# Reading a minibinder interface, swap by swap

The target is an ATP-binding cassette domain-containing protein from the Klebsiella/Raoultella group, possibly just one domain of it. The binder is a 74-residue miniprotein.

Target sequence: MFVPQQPHLPHDLLTHVLTYPCLAKVSNERLESCLKRVGLEHLCPRLNKRQSWGHILSSGEQQRLSFSRILLNIPDLICLDESTSHLDDMTAIDLISTICSELPQSIIMVVTHQKAVIDSLDMKFSIEKHYLNKC

Starting binder: QDSPEEYFIVLNIKPLKSKEIDIELRISDSEDGDYYSFLIVLEHKNKRYKVYLYQNKDDGKLRIAYLEEVELNQ

Here is the predicted structure of the unmutated complex.
């Protein structure tokens, strides 16, 4: 599953935005659980609201929403492309830690410049003069 | 001076064995070439993943551009 820095948020019901693009029907119970785990509990009462969510959610809330999609999809490979760049360091670490603990069978690849995120994981490679270096 | 920020590729290793990670570097420079390109190859749960990354030559910004997966026949 590829997670860009800025997720695609269509003008739609929040339930459809969370299950974008193609998840099968998901219970409101599971949608609410995933929202709570990523710090979007305040959106639970709005699941049936049709809005332009990309215009009303903050950049940090949009990035948190991408993590709720990960929890719903349970992908085998998760690629995060600066997916915590609008979040403070502790929030970024907490979200990635949540994915690691909730999805223990998934590979998580993170491309980031956030030093705290880099230091929270075991295996890292730096790009130096067009070479990958195992740290 | 314009020092690009340093970017890292970071992996959780718990589901992986060391032999399941093959990293290939590819550097491309086209006539419009503003990017270096990288390829990371991973094998997990009978699938091969190819992760294509671009690094902007001017600011060093690294992004994930494309992901391929192929099921391995066993």
């Amino acid at each position: 599953m590829f997670v860009p820095q800025q997720p695609h948020l269509p003008h739609d019901l929040l339930t459809h935005v969370l299950t974008y693009p193609c998840l099968a029907k998901v219970s409101n119970e599971r949608l609410e659980s995933c929202l709570k785990r990523v710090g979007l509990e305040h959106l639970c009462p709005r699941l049936n609201k049709r809005q332009s969510w990309g215009h009303i959610l903050s950049s940090g809330e949009q990035q948190r929403l991408s993590f709720s999609r990960i929890l719903l999809n349970i992908p085998d490979l998760i690629c995060l492309d600066e997916s915590t760049s609008h979040l403070d360091d502790m929030t970024a670490i907490d979200l990635i830690s949540t994915i690691c603990s909730e999805l223990p069978q998934s590979i998580i690849m993170v491309v980031t410049h956030q030093k705290a995120v880099i230091d929270s994981l075991d295996m890292k490679f730096s790009i130096e003069k067009h070479y990958l270096n195992k740290c | 001076q314009d020092s690009p920020e340093e970017y890292f590729i970071v992996l959780n290793i718990k589901p992986l064995k060391s032999k399941e990670i093959d990293i290939e570097l590819r550097i491309s420079d086209s006539e419009d070439g503003d990017y270096y390109s990288f390829l990371i190859v991973l094998e997990h749960k009978n699938k091969r993943y190819k992760v294509y990354l671009y690094q902007n030559k001017d600011d060093g910004k690294l992004r994930i551009a494309y992901l391929e997966e192929v099921e391995l026949n066993q």

The site consists mostly of strands and their connecting loops. The binder's first strand lies between target strands 107–112 and 122–128, making backbone hydrogen bonds to both. Other binder strands cover nonpolar target residues such as L77, M109 and V111, with acidic D76 and D81 nearby.

Every structure and binding change here comes from a computational model's judgment of predicted interfaces, and none is measured. Swaps are always in the binder, and each variant is built on and compared with the best design so far.

## Variant 1

What happens with P15S in a loop, H44Y in strand 3, and Y49K and L53Y in strand 4?

Result: The variant is predicted to bind far worse. The model cannot place it reliably, so its contacts are unknown. The original P15 and H44 both rest on target I107, and Y49 on target L77; polar serine and charged lysine may cover these greasy residues poorly.

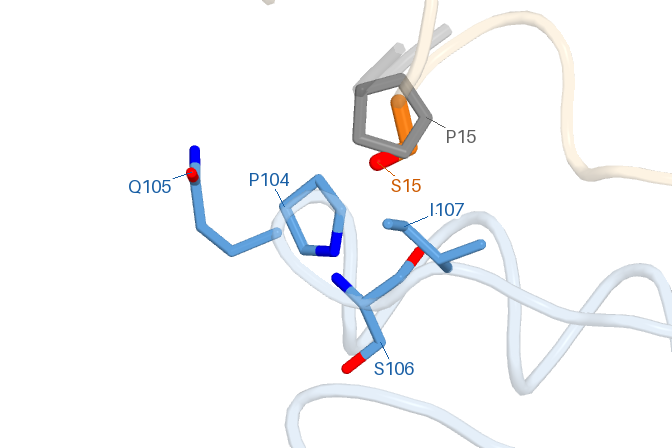
P15S near target Q105 and I107, with the old side chain gray, the new one orange and target residues blue. The close-ups each come from a single predicted structure, whose polar contacts are dashed; the text counts only contacts that most of the models share.

## Variant 2

How does the binder fare with N12K in strand 1 and I40M in strand 3?

Result: This pair is predicted to improve binding, giving a new best design so far. K12 keeps asparagine's backbone pairing with target I108, adds packing against target C100 and L121, and hydrogen-bonds to the backbone of target P104 and S106. M40 extends from target M109 to F125. Extra reach plausibly helps at either position.

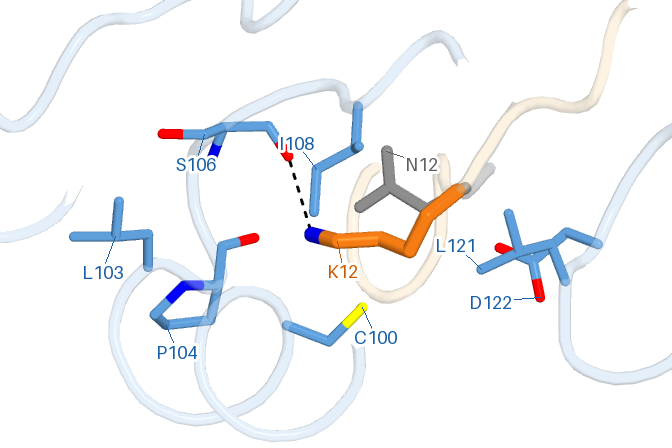
N12K among target C100, P104, S106, I108 and L121.

## Variant 3

What follows from F8Y and K12N in strand 1, with L67V in strand 5?

Result: Binding is predicted to weaken. Y8 makes the same contacts as phenylalanine, while V67 trades target M1 for C79. N12 loses lysine's packing on target I108 and L121 and its bonds to target P104 and S106, a likely contributor.

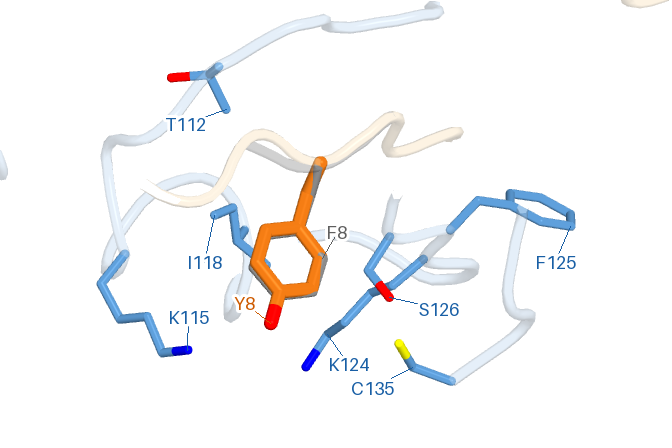
F8Y beside target T112, I118 and S126.

## Variant 4

What about I13A, in the loop after strand 1, with K61R in strand 5?

Result: The combination is predicted to be harmful. A13 keeps its backbone bond to target D122 but no longer covers target M123. Neither residue at 61 makes steady contact, so the shortened side chain at 13 is the likelier cause.

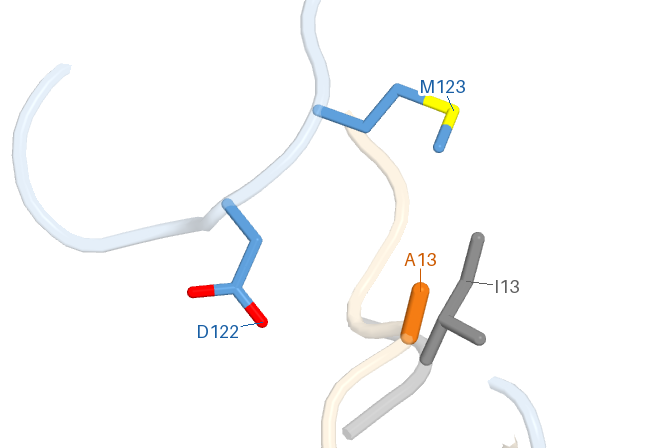
I13A next to target D122 and M123.

## Variant 5

How do F8L in strand 1 and H44K in strand 3 affect the interface?

Result: They are predicted to impair binding. L8 still touches target I118 and S126 but loses the backbone pairing with target T112. K44 keeps a bond to target Q105 yet gives up packing on target D76 and I107. Either lost ring could matter.

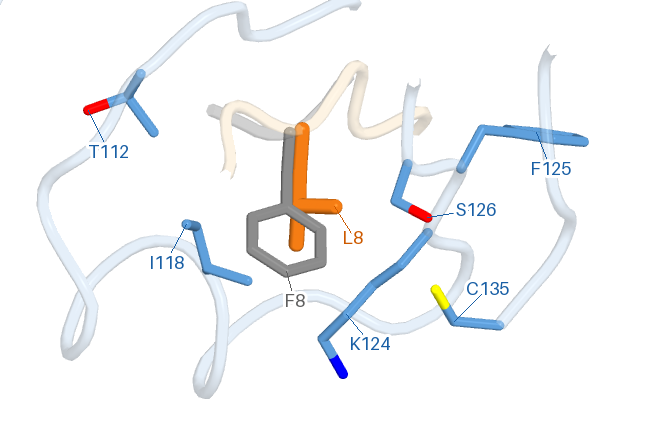
L8 replacing binder F8 near target T112, I118 and S126.

## Variant 6

What comes of Y7Q and K12L in strand 1, plus K45L in a loop?

Result: This variant is predicted to bind worse. Q7 only grazes the target, where tyrosine lies against target E82 and H113. L12 shifts its backbone pairing from target I108 to M123 and lacks lysine's hydrogen-bonding tip. Uncharged L45 cannot keep the salt bridge to target D76, although binder K47 forms one.

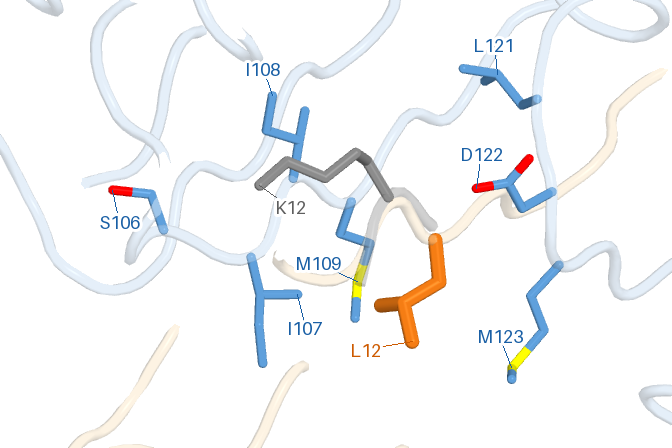
K12L with target I107, I108, M109 and M123.

## Variant 7

What do L25W in strand 2, Y49W in strand 4, and R63K and I64F in strand 5 do?

Result: Together they are predicted to be damaging. W49 and F64 touch more of the target, but W25 loses target F125, and K63 loses arginine's salt bridge to target D81. The added bulk seemingly fails to repay those losses.

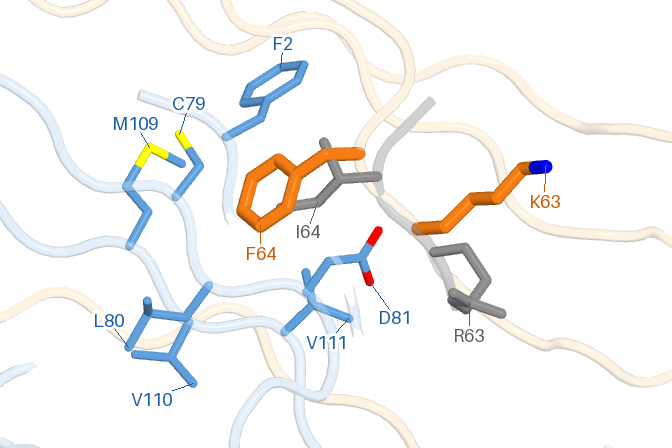
I64F and R63K near target F2, C79, D81 and V111.

## Variant 8

Where do Y7E in strand 1, L42V in strand 3, and L62R and I64V in strand 5 lead?

Result: Predicted binding is far worse, and no trustworthy arrangement emerges. The original L62 sits on target V111 and I127, an unpromising place for arginine's charge. Glutamate at 7 might also repel target E82, though neither idea is tested alone.

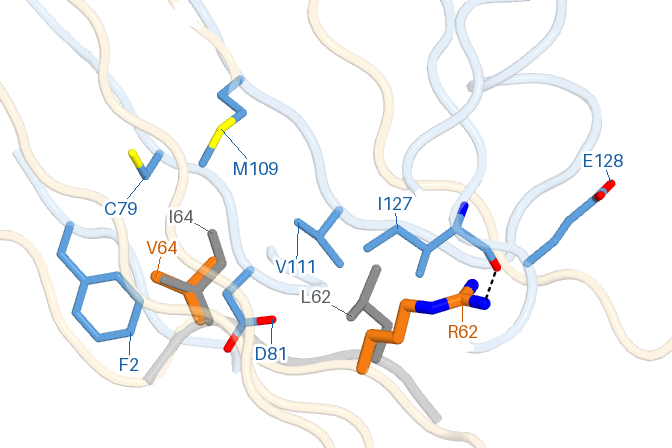
I64V and L62R with target F2, C79, V111 and I127.

## Variant 9

What is the effect of V10A in strand 1, I27T in strand 2 and L42I in strand 3?

Result: The trio is predicted to be advantageous and becomes the best design so far. A10 retains valine's backbone pairing with target V110 and its packing on target I118, L121 and K124, so a methyl group appears sufficient. T27 moves from target Y131 to L132, and I42 gains a hydrophobic contact with target L77. No single swap can take the credit.

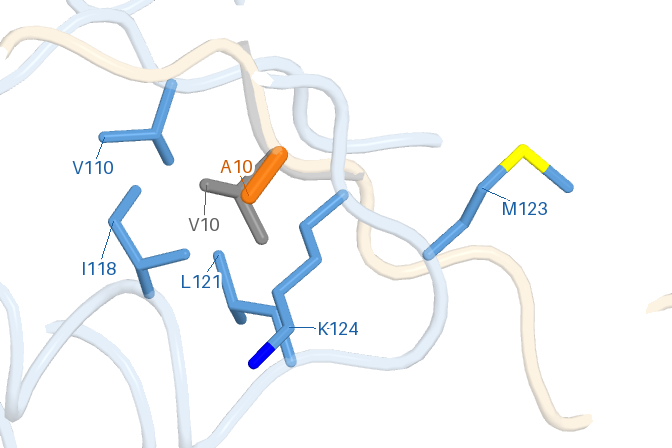
V10A among target V110, I118, L121 and K124.

## Variant 10

How does the binder respond to E5P near its N-terminus and L25P in strand 2?

Result: The swaps are predicted to be tolerated, with little change, and are not kept. P5 still touches target H113, and P25 still covers target F125 and L132. Proline often disrupts strands, but here its nonpolar ring seems to stand in for leucine.

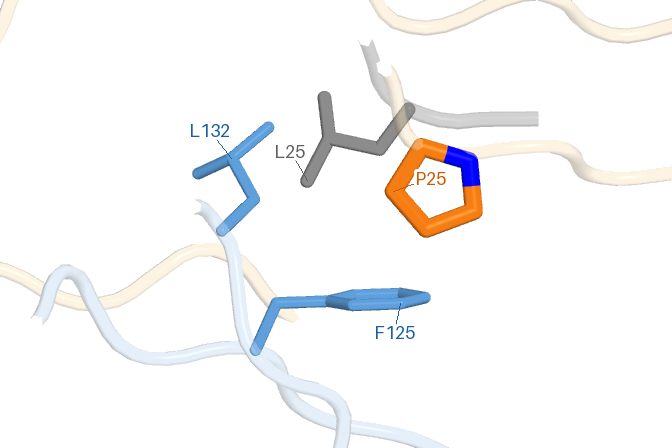
L25P against target F125 and L132.

## Variant 11

What happens with F8W and A10F in strand 1, K45L in a loop and I64Q in strand 5?

Result: They are predicted to weaken binding sharply. W8 and F10 add contacts, yet neighboring binder L11 and K12 lose hydrogen bonds, suggesting that the larger rings displace the strand. L45 drops the salt bridge to target D76, and polar Q64 loses packing on target C79.

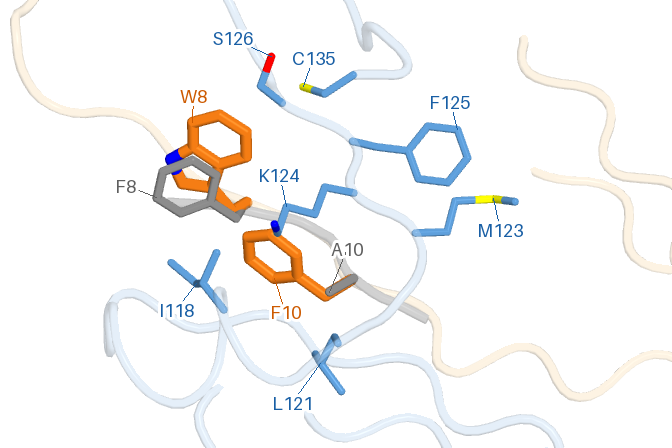
A10F and F8W near target I118, L121, K124 and S126.

## Variant 12

What about F8M and K12Y in strand 1, K14R just beyond it, and Y36S in strand 3?

Result: This set is predicted to bind worse. M8 preserves phenylalanine's contacts, and S36 replaces packing on target H130 with a hydrogen bond. R14 stops packing on target D122. Y12 touches more residues but loses lysine's bonds to target P104 and S106, which may be worth more.

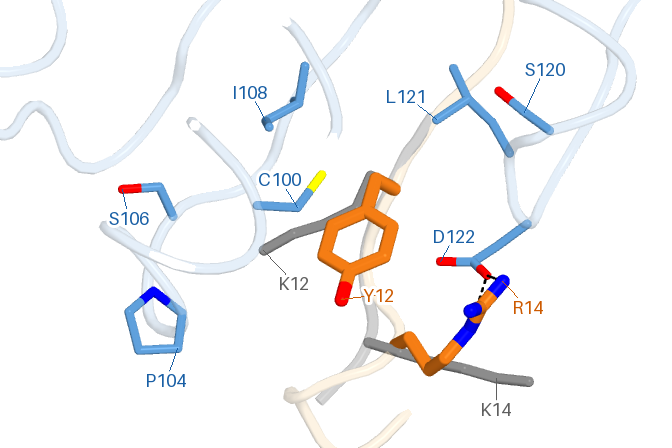
K12Y and K14R around target P104, S106, I108 and D122.

## Variant 13

How do I21M in a loop and K61R and L67I in strand 5 fare?

Result: The variant is predicted to be strongly damaging. M21 stays on target I107, R61 gains a bond to target Q5, and I67 leaves target M1 and L77 for C79. Binder K12 also loses its bonds to target P104 and S106. These shifts do not clearly explain so large a drop.

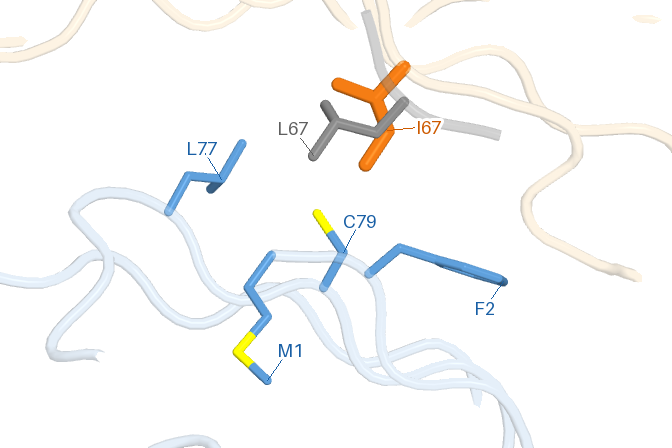
L67I near target M1, L77 and C79.

## Variant 14

What follows from F8Y in strand 1, S18K and D34G in loops, and K61R in strand 5?

Result: These swaps are predicted to strengthen binding and are carried forward as the best design so far. Y8 adds target H113 and K115 to phenylalanine's contacts, K18 reaches target M123, and binder E5 pairs its backbone with target K129. R61 only brushes target Q5, and position 34 remains without steady contact. F8Y and K61R each appeared in losing variants, so their value may depend on their company.

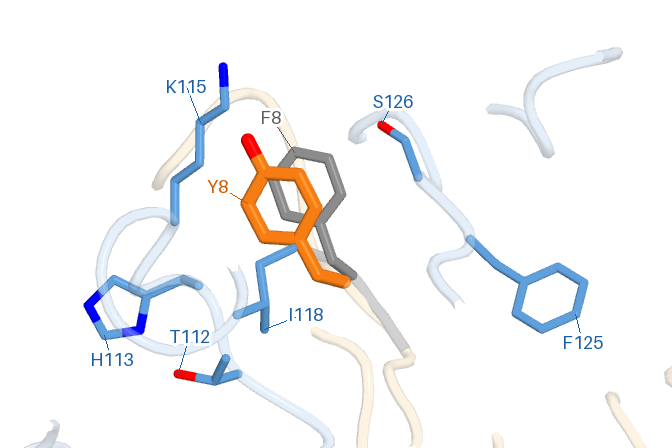
F8Y with target H113, K115, I118 and S126.

## Variant 15

What do E5P near the N-terminus, L11F in strand 1 and I13A just after it do?

Result: They are predicted to impair binding severely. P5, lacking a backbone NH, loses the pairing with target K129. F11 leaves target M123 for I107 and F125, while A13 loses both target D122 and M123. The binder's hold on that target strand appears to loosen.

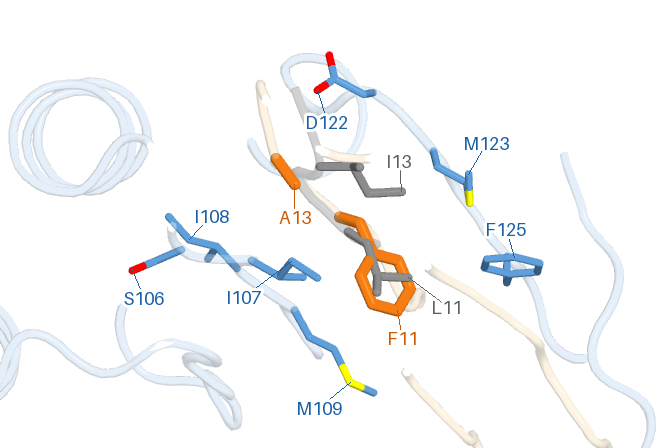
L11F and I13A near target I107, M109, D122 and M123.

## Variant 16

What comes of R61F and A65V, both in strand 5?

Result: The pair is predicted to be harmless but no improvement, and is not kept. The old residues merely skim target Q5 and F2, and the new ones make no steady contact, consistent with peripheral positions.

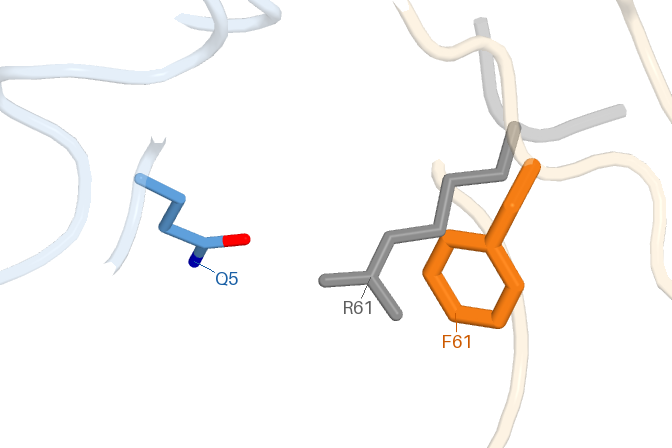
R61F near target Q5.

## Variant 17

How does the binder fare with Y8K in strand 1 and L16K in the following loop?

Result: It is predicted to bind much worse. K8 keeps the backbone pairing with target T112 but loses all of tyrosine's packing. K16 lets go of target Q105 and I107. Flexible, charged lysine probably suits neither target I118 nor I107.

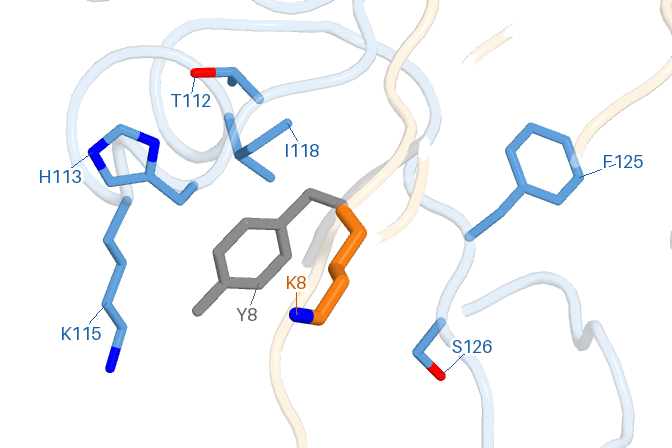
Y8K beside target T112, H113, K115 and I118.

## Variant 18

What happens with L11F and I13A when binder E5 is left in place?

Result: The pair is predicted to be very harmful, so variant 15's drop does not require E5P. F11 broadens its packing but loses backbone pairing with target D122. A13 loses its own bond to that residue and its packing on target M123. Variant 4 also casts suspicion on I13A, though neither swap is isolated.

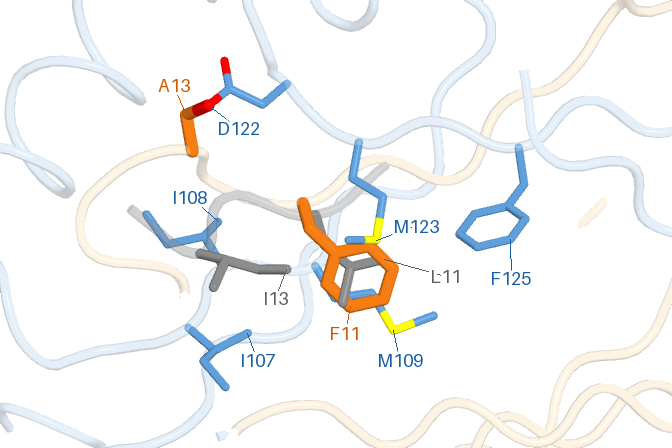
L11F and I13A with target D122, M123 and F125.

## What this target wants

The overall best is variant 14, predicted to bind far better than the start, with a confidently modelled interface. It carries F8Y, V10A, N12K, S18K, I27T, D34G, I40M, L42I and K61R.

Final binder: QDSPEEYYIALKIKPLKKKEIDIELRTSDSEDGGYYSFLMVIEHKNKRYKVYLYQNKDDGRLRIAYLEEVELNQ

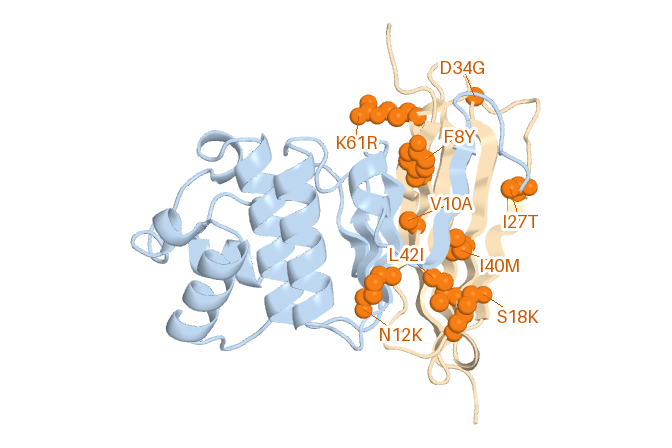
The final complex, with the target pale blue, the binder pale orange and side chains that differ from the start as orange spheres.

The predictions favor a first binder strand that pairs with both flanking target strands. Along it and just beyond, they favor tyrosine at 7, tyrosine or phenylalanine at 8 against target I118, a small residue at 10, leucine at 11 and isoleucine at 13 over target M123. At 12 they favor lysine, whose long chain packs while its tip bonds to the target backbone.

Around that strand, they favor nonpolar binder residues: L16 on target I107, M40 on target M109 and F125, I42 and L67 on target L77, and L62 and I64 on target V111. Binder K47 and R63 complement target D76 and D81.

Since swaps always come in groups, the warnings are inferences: avoid charges on the nonpolar patches, shortening binder I13, and bulk that adds contacts at the expense of hydrogen bonds along the first strand.